Target, a DUF2442 domain-containing protein from Bacteroidota (possibly a single domain of it): MFPKITTAIPKPDYKLEIEFDNKIWKEFSVLPYLNYPVFQPLKDTSFFNKIIVKYDTVVWGKEEIIDFDPFTLWTESTEISKKSATT

Starting binder, a nanobody: EVQLVESGGRLVRTGGSLRLSCAASGLTYGSSAMSWFRQAPGKEREVVADILMSTGFTWHADFVKGRFTISRDNAKNTVYLQMNSLKPEDTAVYYCARLELRGGESSDHWGQGTQVTVSS

Here is the predicted structure of the unmutated complex.
């Protein structure tokens, strides 16, 4: 079993900061996927920023046309230091 | 260890139809996009169609639009390419590919290809 996503924040340069339910934050790059036509709508920054956490993954589009495999998001992301916090 | 096995390529006449299959086995977990590419002798490899296995979202190149249809069977971990109204220009080796990322680096896994030949 692997941790489930609780938060996803779109960042510049086609990156996601993802919080998992074990409180670990990881960074996932979408950039390599943009070489594949089905992912190319994510090149539009407005579309990319309308990310939703749903079905234990991230989803884009009104008809939910783009997602990632939850295991991919966990295994192919890189752990980062604590998420920014409010004072 | 990644294995992609294309099948279904053969000789067909102009105007004929053919269905290609690509079965995936021994794959790492998580990849969700699969593609068909083709390469004719002396030409650059070109993407024919793409499918996102999780959502069924598809893309087809303009030169095959209306003639070829990519589809999937997730229970069999297989993608298909239905090819209709075949032309001699469609003669090529057809490859199946699957995107895989490891540690933030991307890689593609490719099958061995299946030959499609369309006679005049």
């Amino acid at each position: 079993m692997f941790p489930k996503i609780t938060t996803a924040i779109p960042k510049p340069d086609y990156k996601l900061e993802i919080e998992f339910d074990n409180k670990i934050w990881k960074e996932f790059s979408v950039l390599p996927y943009l070489n594949y036509p089905v992912f190319q709508p994510l090149k539009d920054t407005s579309f990319f920023n309308k990310i939703i956490v749903k079905y234990d993954t991230v989803v884009w589009g009104k008809e939910e046309i783009i997602d990632f495999d939850p295991f991919t998001l966990w295994t192919e992301s890189t752990e980062i230091s604590k998420k920014s916090a409010t004072t | 260890e990644v294995q992609l096995v294309e099948s279904g390529g053969r000789l067909v006449r102009t105007g004929g139809s053919l269905r290609l299959s690509c079965a995936a086995s021994g794959l790492t977990y998580g990849s969700s996009a699969m593609s068909w590419f083709r390469q004719a002798p002396g030409k650059e490899r070109e993407v024919v169609a793409d499918i996102l296995m999780s959502t069924g979202f598809t893309w087809h190149a303009d030169f095959v639009k209306g003639r070829f249809t990519i589809s999937r069977d997730n229970a069999k971990n297989t993608v298909y390419l239905q090819m209709n109204s075949l032309k001699p220009e469609d003669t090529a080796v057809y490859y199946c590919a699957r995107l895989e990322l490891r540690g933030g680096e991307s890689s593609d896994h490719w099958g061995q290809g299946t030959q499609v030949t369309v006679s005049s």

The site includes a helical, largely hydrophobic patch (target P32, Y33, Y36, P37, V38 and F39), a strand (I65, I66 and D67) leading into loop residues F68 and D69, and helical F71, T72 and E76. Numbering is sequential along each chain and follows no antibody scheme. All mutations are in the binder, and the residues they contact are the target's. Every structure and outcome here is a prediction about the interface, untested by experiment.

What happens with S54->R and L101->H, when binder S54 hydrogen-bonds to target D67 and L101 rests against F28, P32, Y33 and E76? The mutant outperforms the starting design in silico and becomes the current lead. R54 forms a salt bridge with D67 and reaches Y55, while the backbone of H101 bonds to E76. Charge pairing plausibly helps, though either mutation could contribute.

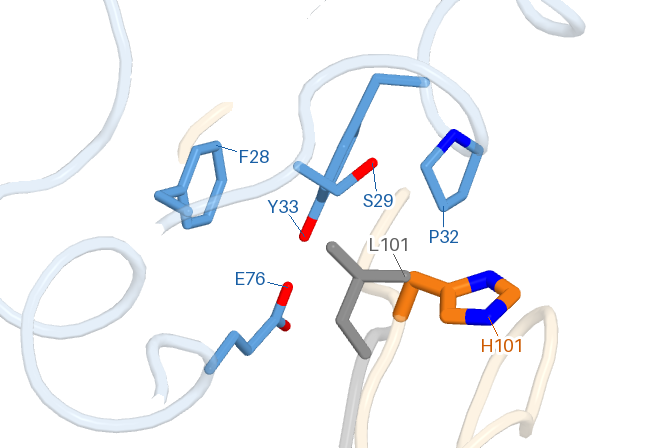
L101->H among target F28, P32, Y33 and E76, with the old side chain gray, the new one orange and target residues blue. Here and below, any dashes link polar atoms that lie close in one sampled model; the text goes by what most predictions agree on, which may be fewer bonds.

Binder S32 touches F68 and bonds to the D69 backbone, and T55 bonds to the I65 backbone. How do S32->I and T55->V fare? The calculation strongly disfavors them. I32 meets Y33, F39 and T72, and V55 lies against I65 and D67, but this packing probably cannot replace the hydrogen bonds of the lost hydroxyls.

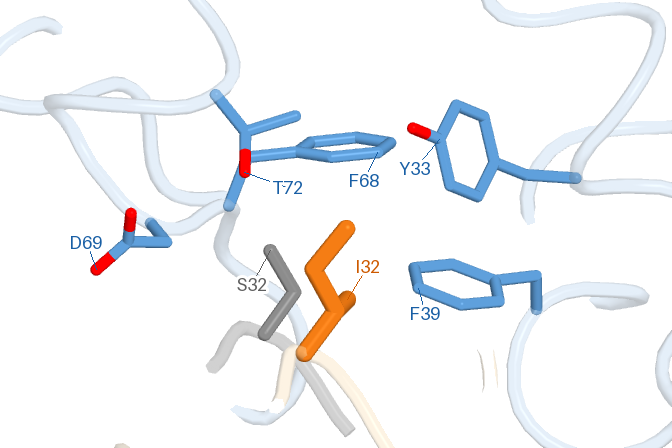
S32->I with target Y33, F39, F68, D69 and T72.

What about A33->M and T55->S, where A33 touches F39 and T55 bonds to I65? This mutant is expected to be a stronger binder and takes over as the current lead. M33 spans Y36 and F39, S55 keeps the backbone bond, and binder S32 gains a bond to T72. Methionine may fill the space beside the aromatic rings more fully.

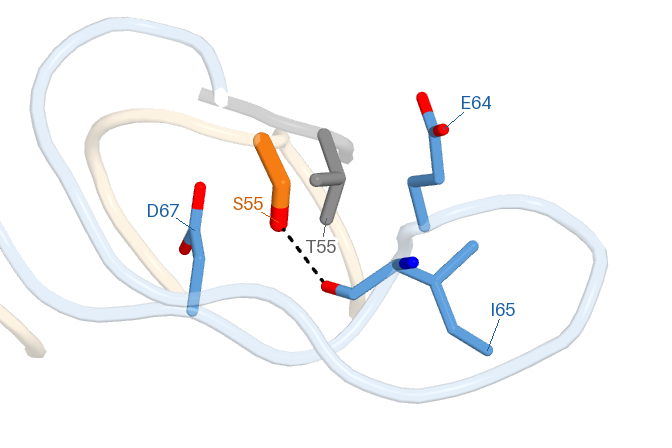
T55->S beside target E64, I65 and D67.

Binder R54 pairs with D67, and F57 covers V38, I65 and I66. What follows from R54->S and F57->Y? The mutant underperforms by a wide margin in silico. Y57 keeps the same partners, whereas S54 retains only a hydrogen bond to D67, so losing the salt bridge and Y55 contact is the likelier cause.

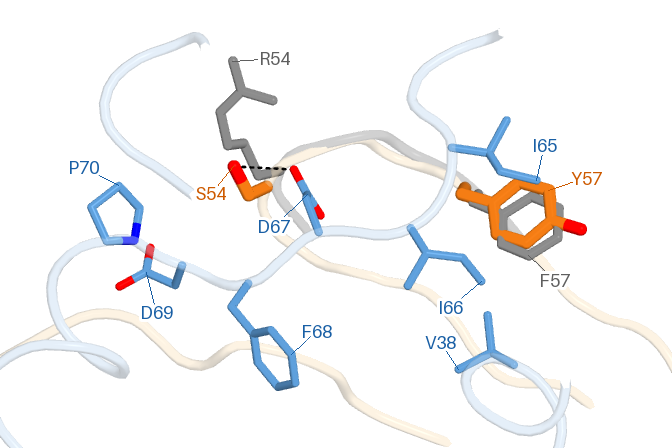
F57->Y and R54->S with target V38, I65, I66 and D67.

How do M33->A and H101->L compare, given that M33 spans Y36 and F39 and H101 contacts P32 and E76? Weaker binding is expected. A33 reaches only F39, while L101 preserves the P32 contact and backbone bond to E76. This points tentatively to lost packing against Y36.

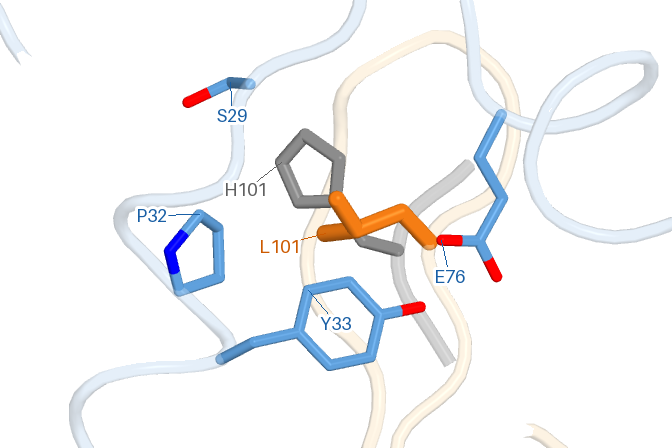
H101->L near target P32, Y33 and E76.

Binder S32 bonds to D69 and T72, and R54 engages Y55 and D67. What do S32->G and R54->I do? They are heavily disfavored by the calculation. G32 only grazes D69, and I54 touches D67 without balancing its charge. Both losses of polar contact probably matter.

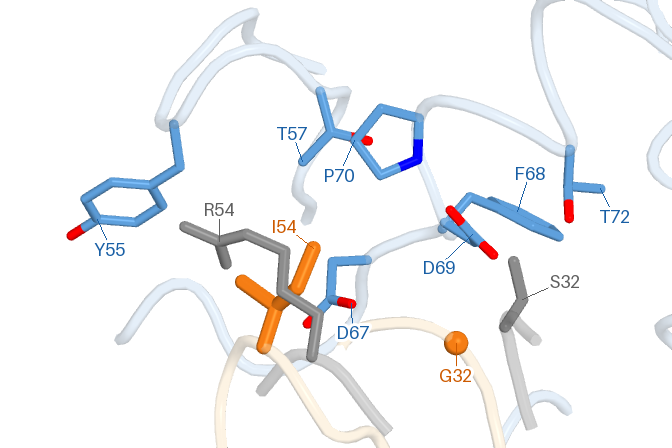
R54->I and S32->G with target Y55, D67, D69 and T72.

What if R54->I, at that same salt bridge, comes with L52->V, where leucine nestles against V38, F39 and I66? A much weaker binder is expected. V52 reaches only V38, and I54 again offers D67 no charge. Since both mutants with I54 fall far behind, valine's own cost is uncertain.

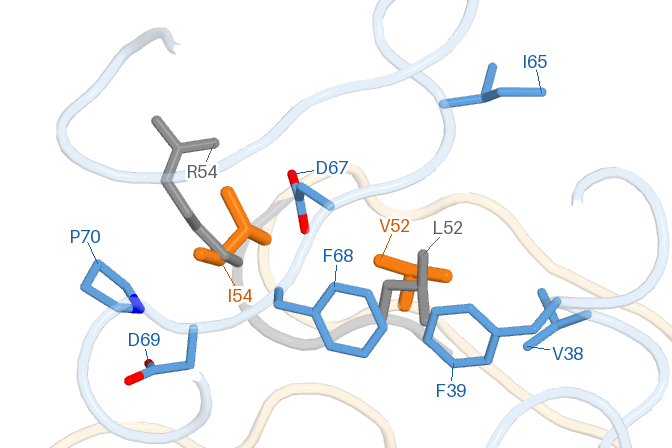
R54->I and L52->V with target V38, F39 and D67.

Binder L52 sits against V38, F39 and I66, and L99 against P32, Y33 and Y36. What comes of L52->R and L99->K? The mutant severely underperforms in silico. It cannot be placed reliably on the target, so its contacts are unknown, but burying charges against these hydrophobic surfaces is likely to be costly.

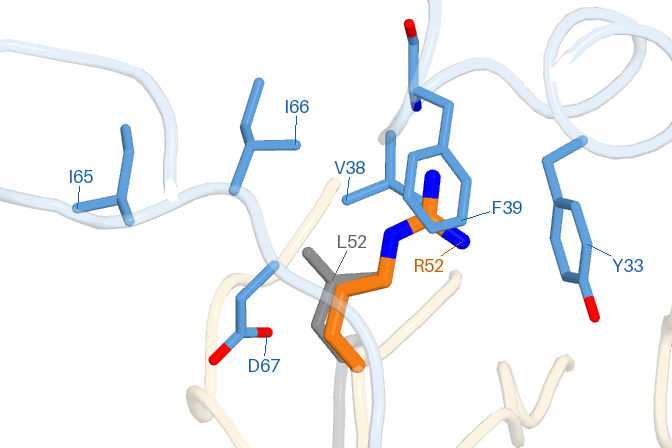
L52->R laid onto the earlier design's pose, near target V38, F39 and I66.

How do S55->V and L99->M fare, with S55 bonded to the I65 backbone and L99 touching P32, Y33 and Y36? The calculation disfavors the pair. V55 contacts I65 and D67 without the hydrogen bond, and M99 keeps only Y36. Either loss could explain the result.

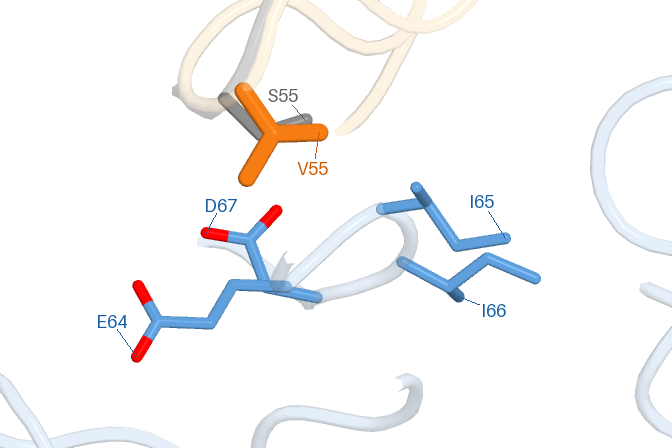
S55->V beside target I65, I66 and D67.

Binder S35 just brushes Y36, as E100 does E76. What is the effect of S35->R and E100->D? The mutant is about level in silico, and the current lead stays. R35 settles against Y36, but binder F37 loses that contact and D50 loses its bond to the V38 backbone, so gains and losses may cancel.

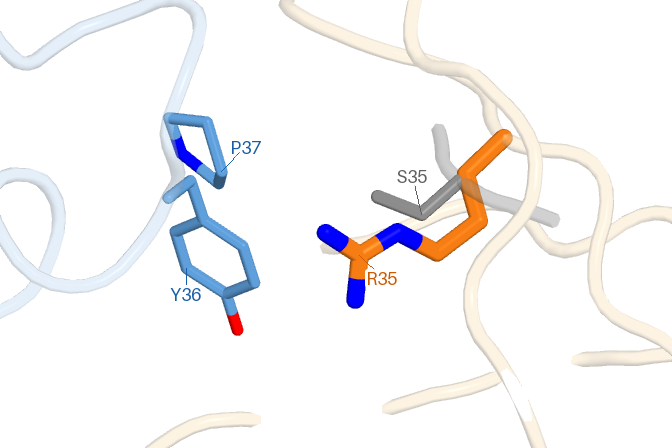
S35->R near target Y36 and P37.

What about R54->G and R102->T, where R54 engages Y55 and D67 and R102 skims F71, T75 and E76? Far weaker binding is expected. G54 hardly reaches D67, and T102 has no stable partner. Since R102 made little contact, the lost R54 interactions are again the main suspect.

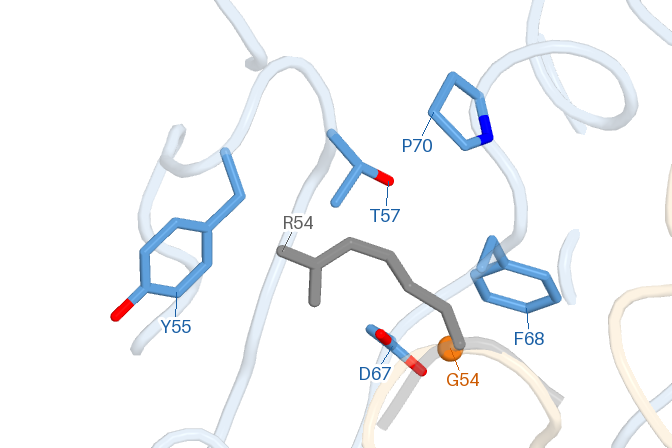
R54->G with target Y55 and D67.

Binder F57 covers V38, I65 and I66, and D108 hydrogen-bonds to Y36. Where do F57->Y and D108->L leave the design? The calculation favors this mutant, making it the current lead. Y57 keeps its neighbors, L108 lies against Y36, and binder H101 gains a bond to target Y33, although S32 loses F68 and T72. A nonpolar partner may suit the Y36 ring, but neither mutation is tested alone.

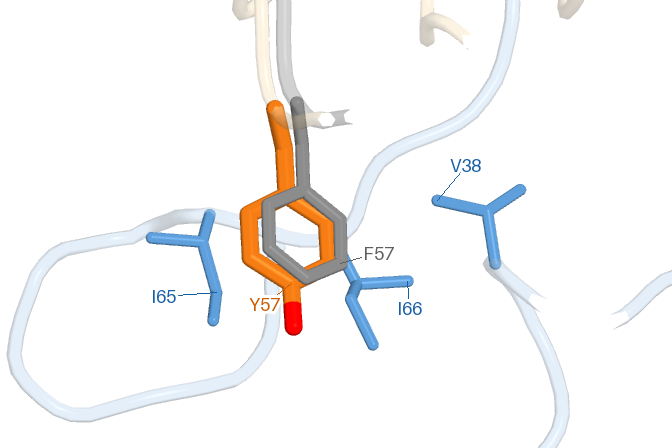
F57->Y against target V38, I65 and I66.

What happens with L52->R and Y57->F, when L52 touches V38, F39 and I66 and Y57 touches V38, I65 and I66? The mutant greatly underperforms in silico. The binder shifts, with R52 bonding to the I65 backbone and F57 meeting E63 and I65. Earlier leads accommodate F57, so a charge at the hydrophobic patch is the likelier problem.

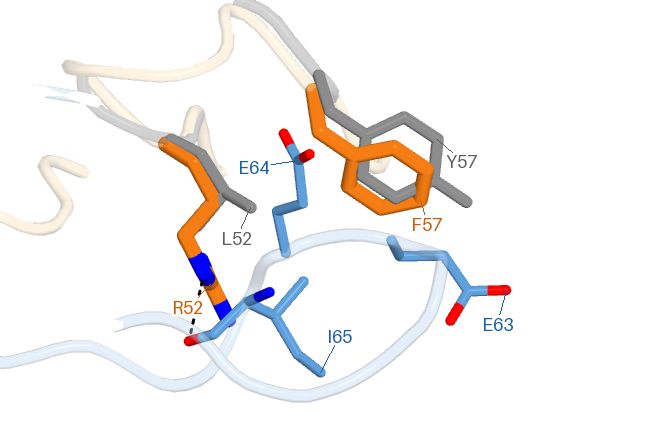
L52->R and Y57->F near target E63, E64 and I65, with the old binder laid onto the new pose.

Binder S32 bonds to the D69 backbone, and L108 rests on Y36. How do S32->K and L108->Y compare? They are strongly disfavored by the calculation. K32 touches D69 but forms neither that bond nor a salt bridge, while Y108 stays on Y36. Lysine may be too long for this spot.

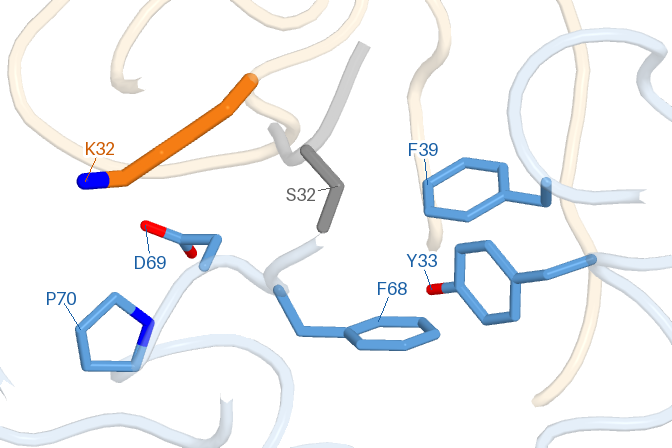
S32->K with target F39, F68 and D69.

What do L52->I and S106->P bring, where L52 contacts V38, F39 and I66 and S106 bonds to Y36 and the P32 backbone? The mutant is expected to bind more strongly and becomes the current lead. I52 keeps V38 and F39, P106 lies against P32 and Y33, and binder L99 gains F39. Binder S32 trades its D69 bond for contact with F68. Added packing, and perhaps a stiffer CDR3 loop, may outweigh the lost hydrogen bonds.

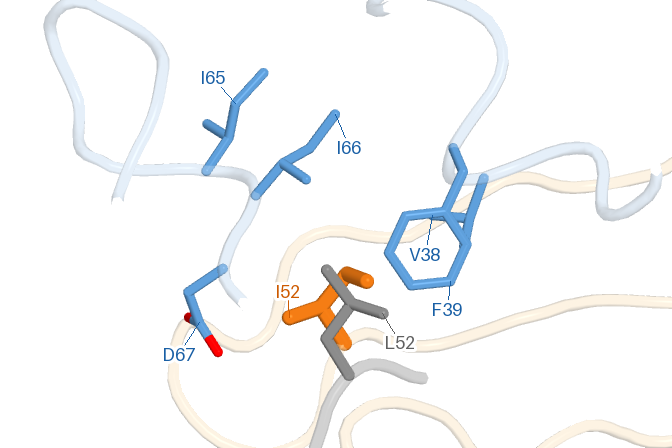
L52->I with target V38, F39 and I66.

Binder S32 now touches F68, and M33 spans Y36, V38 and F39. What follows from S32->K and M33->Y? The mutant underperforms in silico. K32 finds no lasting contact, and although the new tyrosine keeps methionine's partners, binder I52 and L99 both lose F39. The larger side chains may disturb neighboring packing.

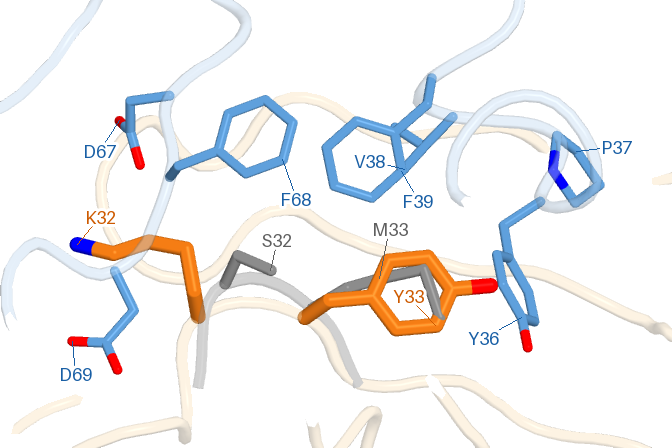
M33->Y and S32->K with target Y36, V38, F39 and F68.

How do I52->F and L108->I fare, with I52 on V38 and F39 and L108 on Y36? A far weaker binder is expected. F52 adds I66 and I108 keeps Y36, but binder S32 loses F68, M33 loses Y36 and Y57 loses I66. The bulky ring may crowd its neighbors off the target.

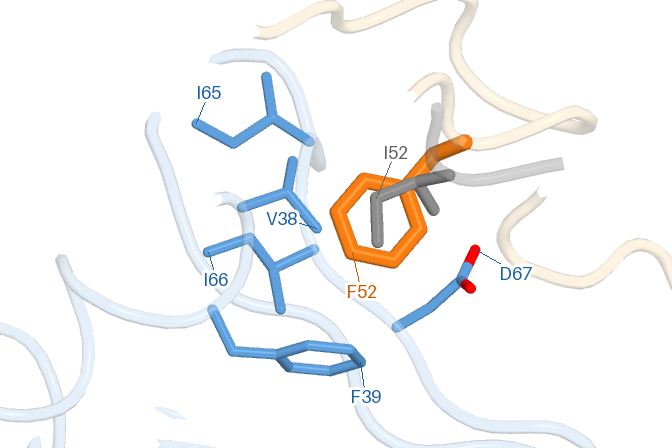
I52->F among target V38, F39 and I66.

Binder L99 touches Y33, Y36 and F39, and the G104 backbone bonds to E76. What results from L99->I and G104->A? The calculation finds little difference, so the current lead is retained. I99 loses F39 and A104 leaves E76, while binder S32 regains its D69 bond, which may compensate.

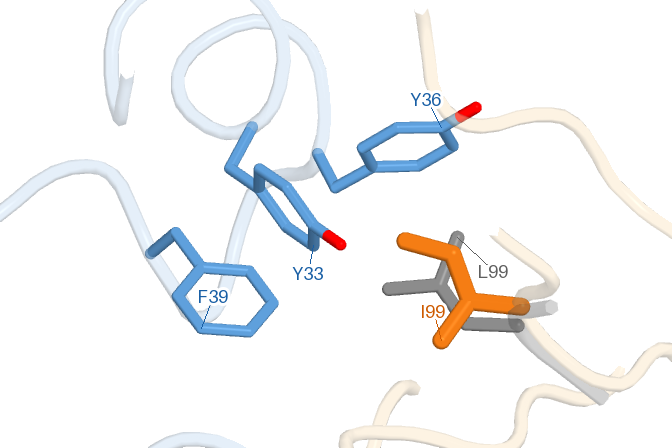
L99->I with target Y33, Y36 and F39.

The best design overall carries A33->M, L52->I, S54->R, T55->S, F57->Y, L101->H, S106->P and D108->L. It far outperforms the starting nanobody in silico, and its interface is predicted with confidence.

Its sequence: EVQLVESGGRLVRTGGSLRLSCAASGLTYGSSMMSWFRQAPGKEREVVADIIMRSGYTWHADFVKGRFTISRDNAKNTVYLQMNSLKPEDTAVYYCARLEHRGGEPSLHWGQGTQVTVSS

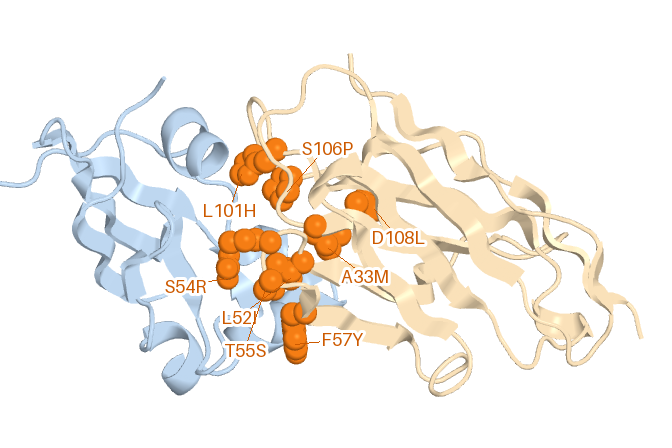
The whole final complex, with the target pale blue, the binder pale orange and side chains that differ from the start as orange spheres.

The predictions favor a binder that covers the target's hydrophobic patch with well-fitted nonpolar side chains: methionine at 33, isoleucine or leucine at 52, leucine or isoleucine at 99, proline at 106 and leucine at 108. Binder Y57 and W59 add aromatic packing around target V38. At the polar parts of the site, the predictions favor arginine at 54 facing target D67, a small hydroxyl side chain at 55 for the I65 backbone, and serine at 32. Binder H101 bonds to target Y33, while the CDR3 backbone bonds to E76.

Because the mutations come in pairs, individual preferences remain inferences, with R54 among the best supported. The calculations argue against removing that arginine, putting charge or an aromatic ring at 52, replacing S32, or exchanging the hydroxyl at 55 for a purely nonpolar side chain.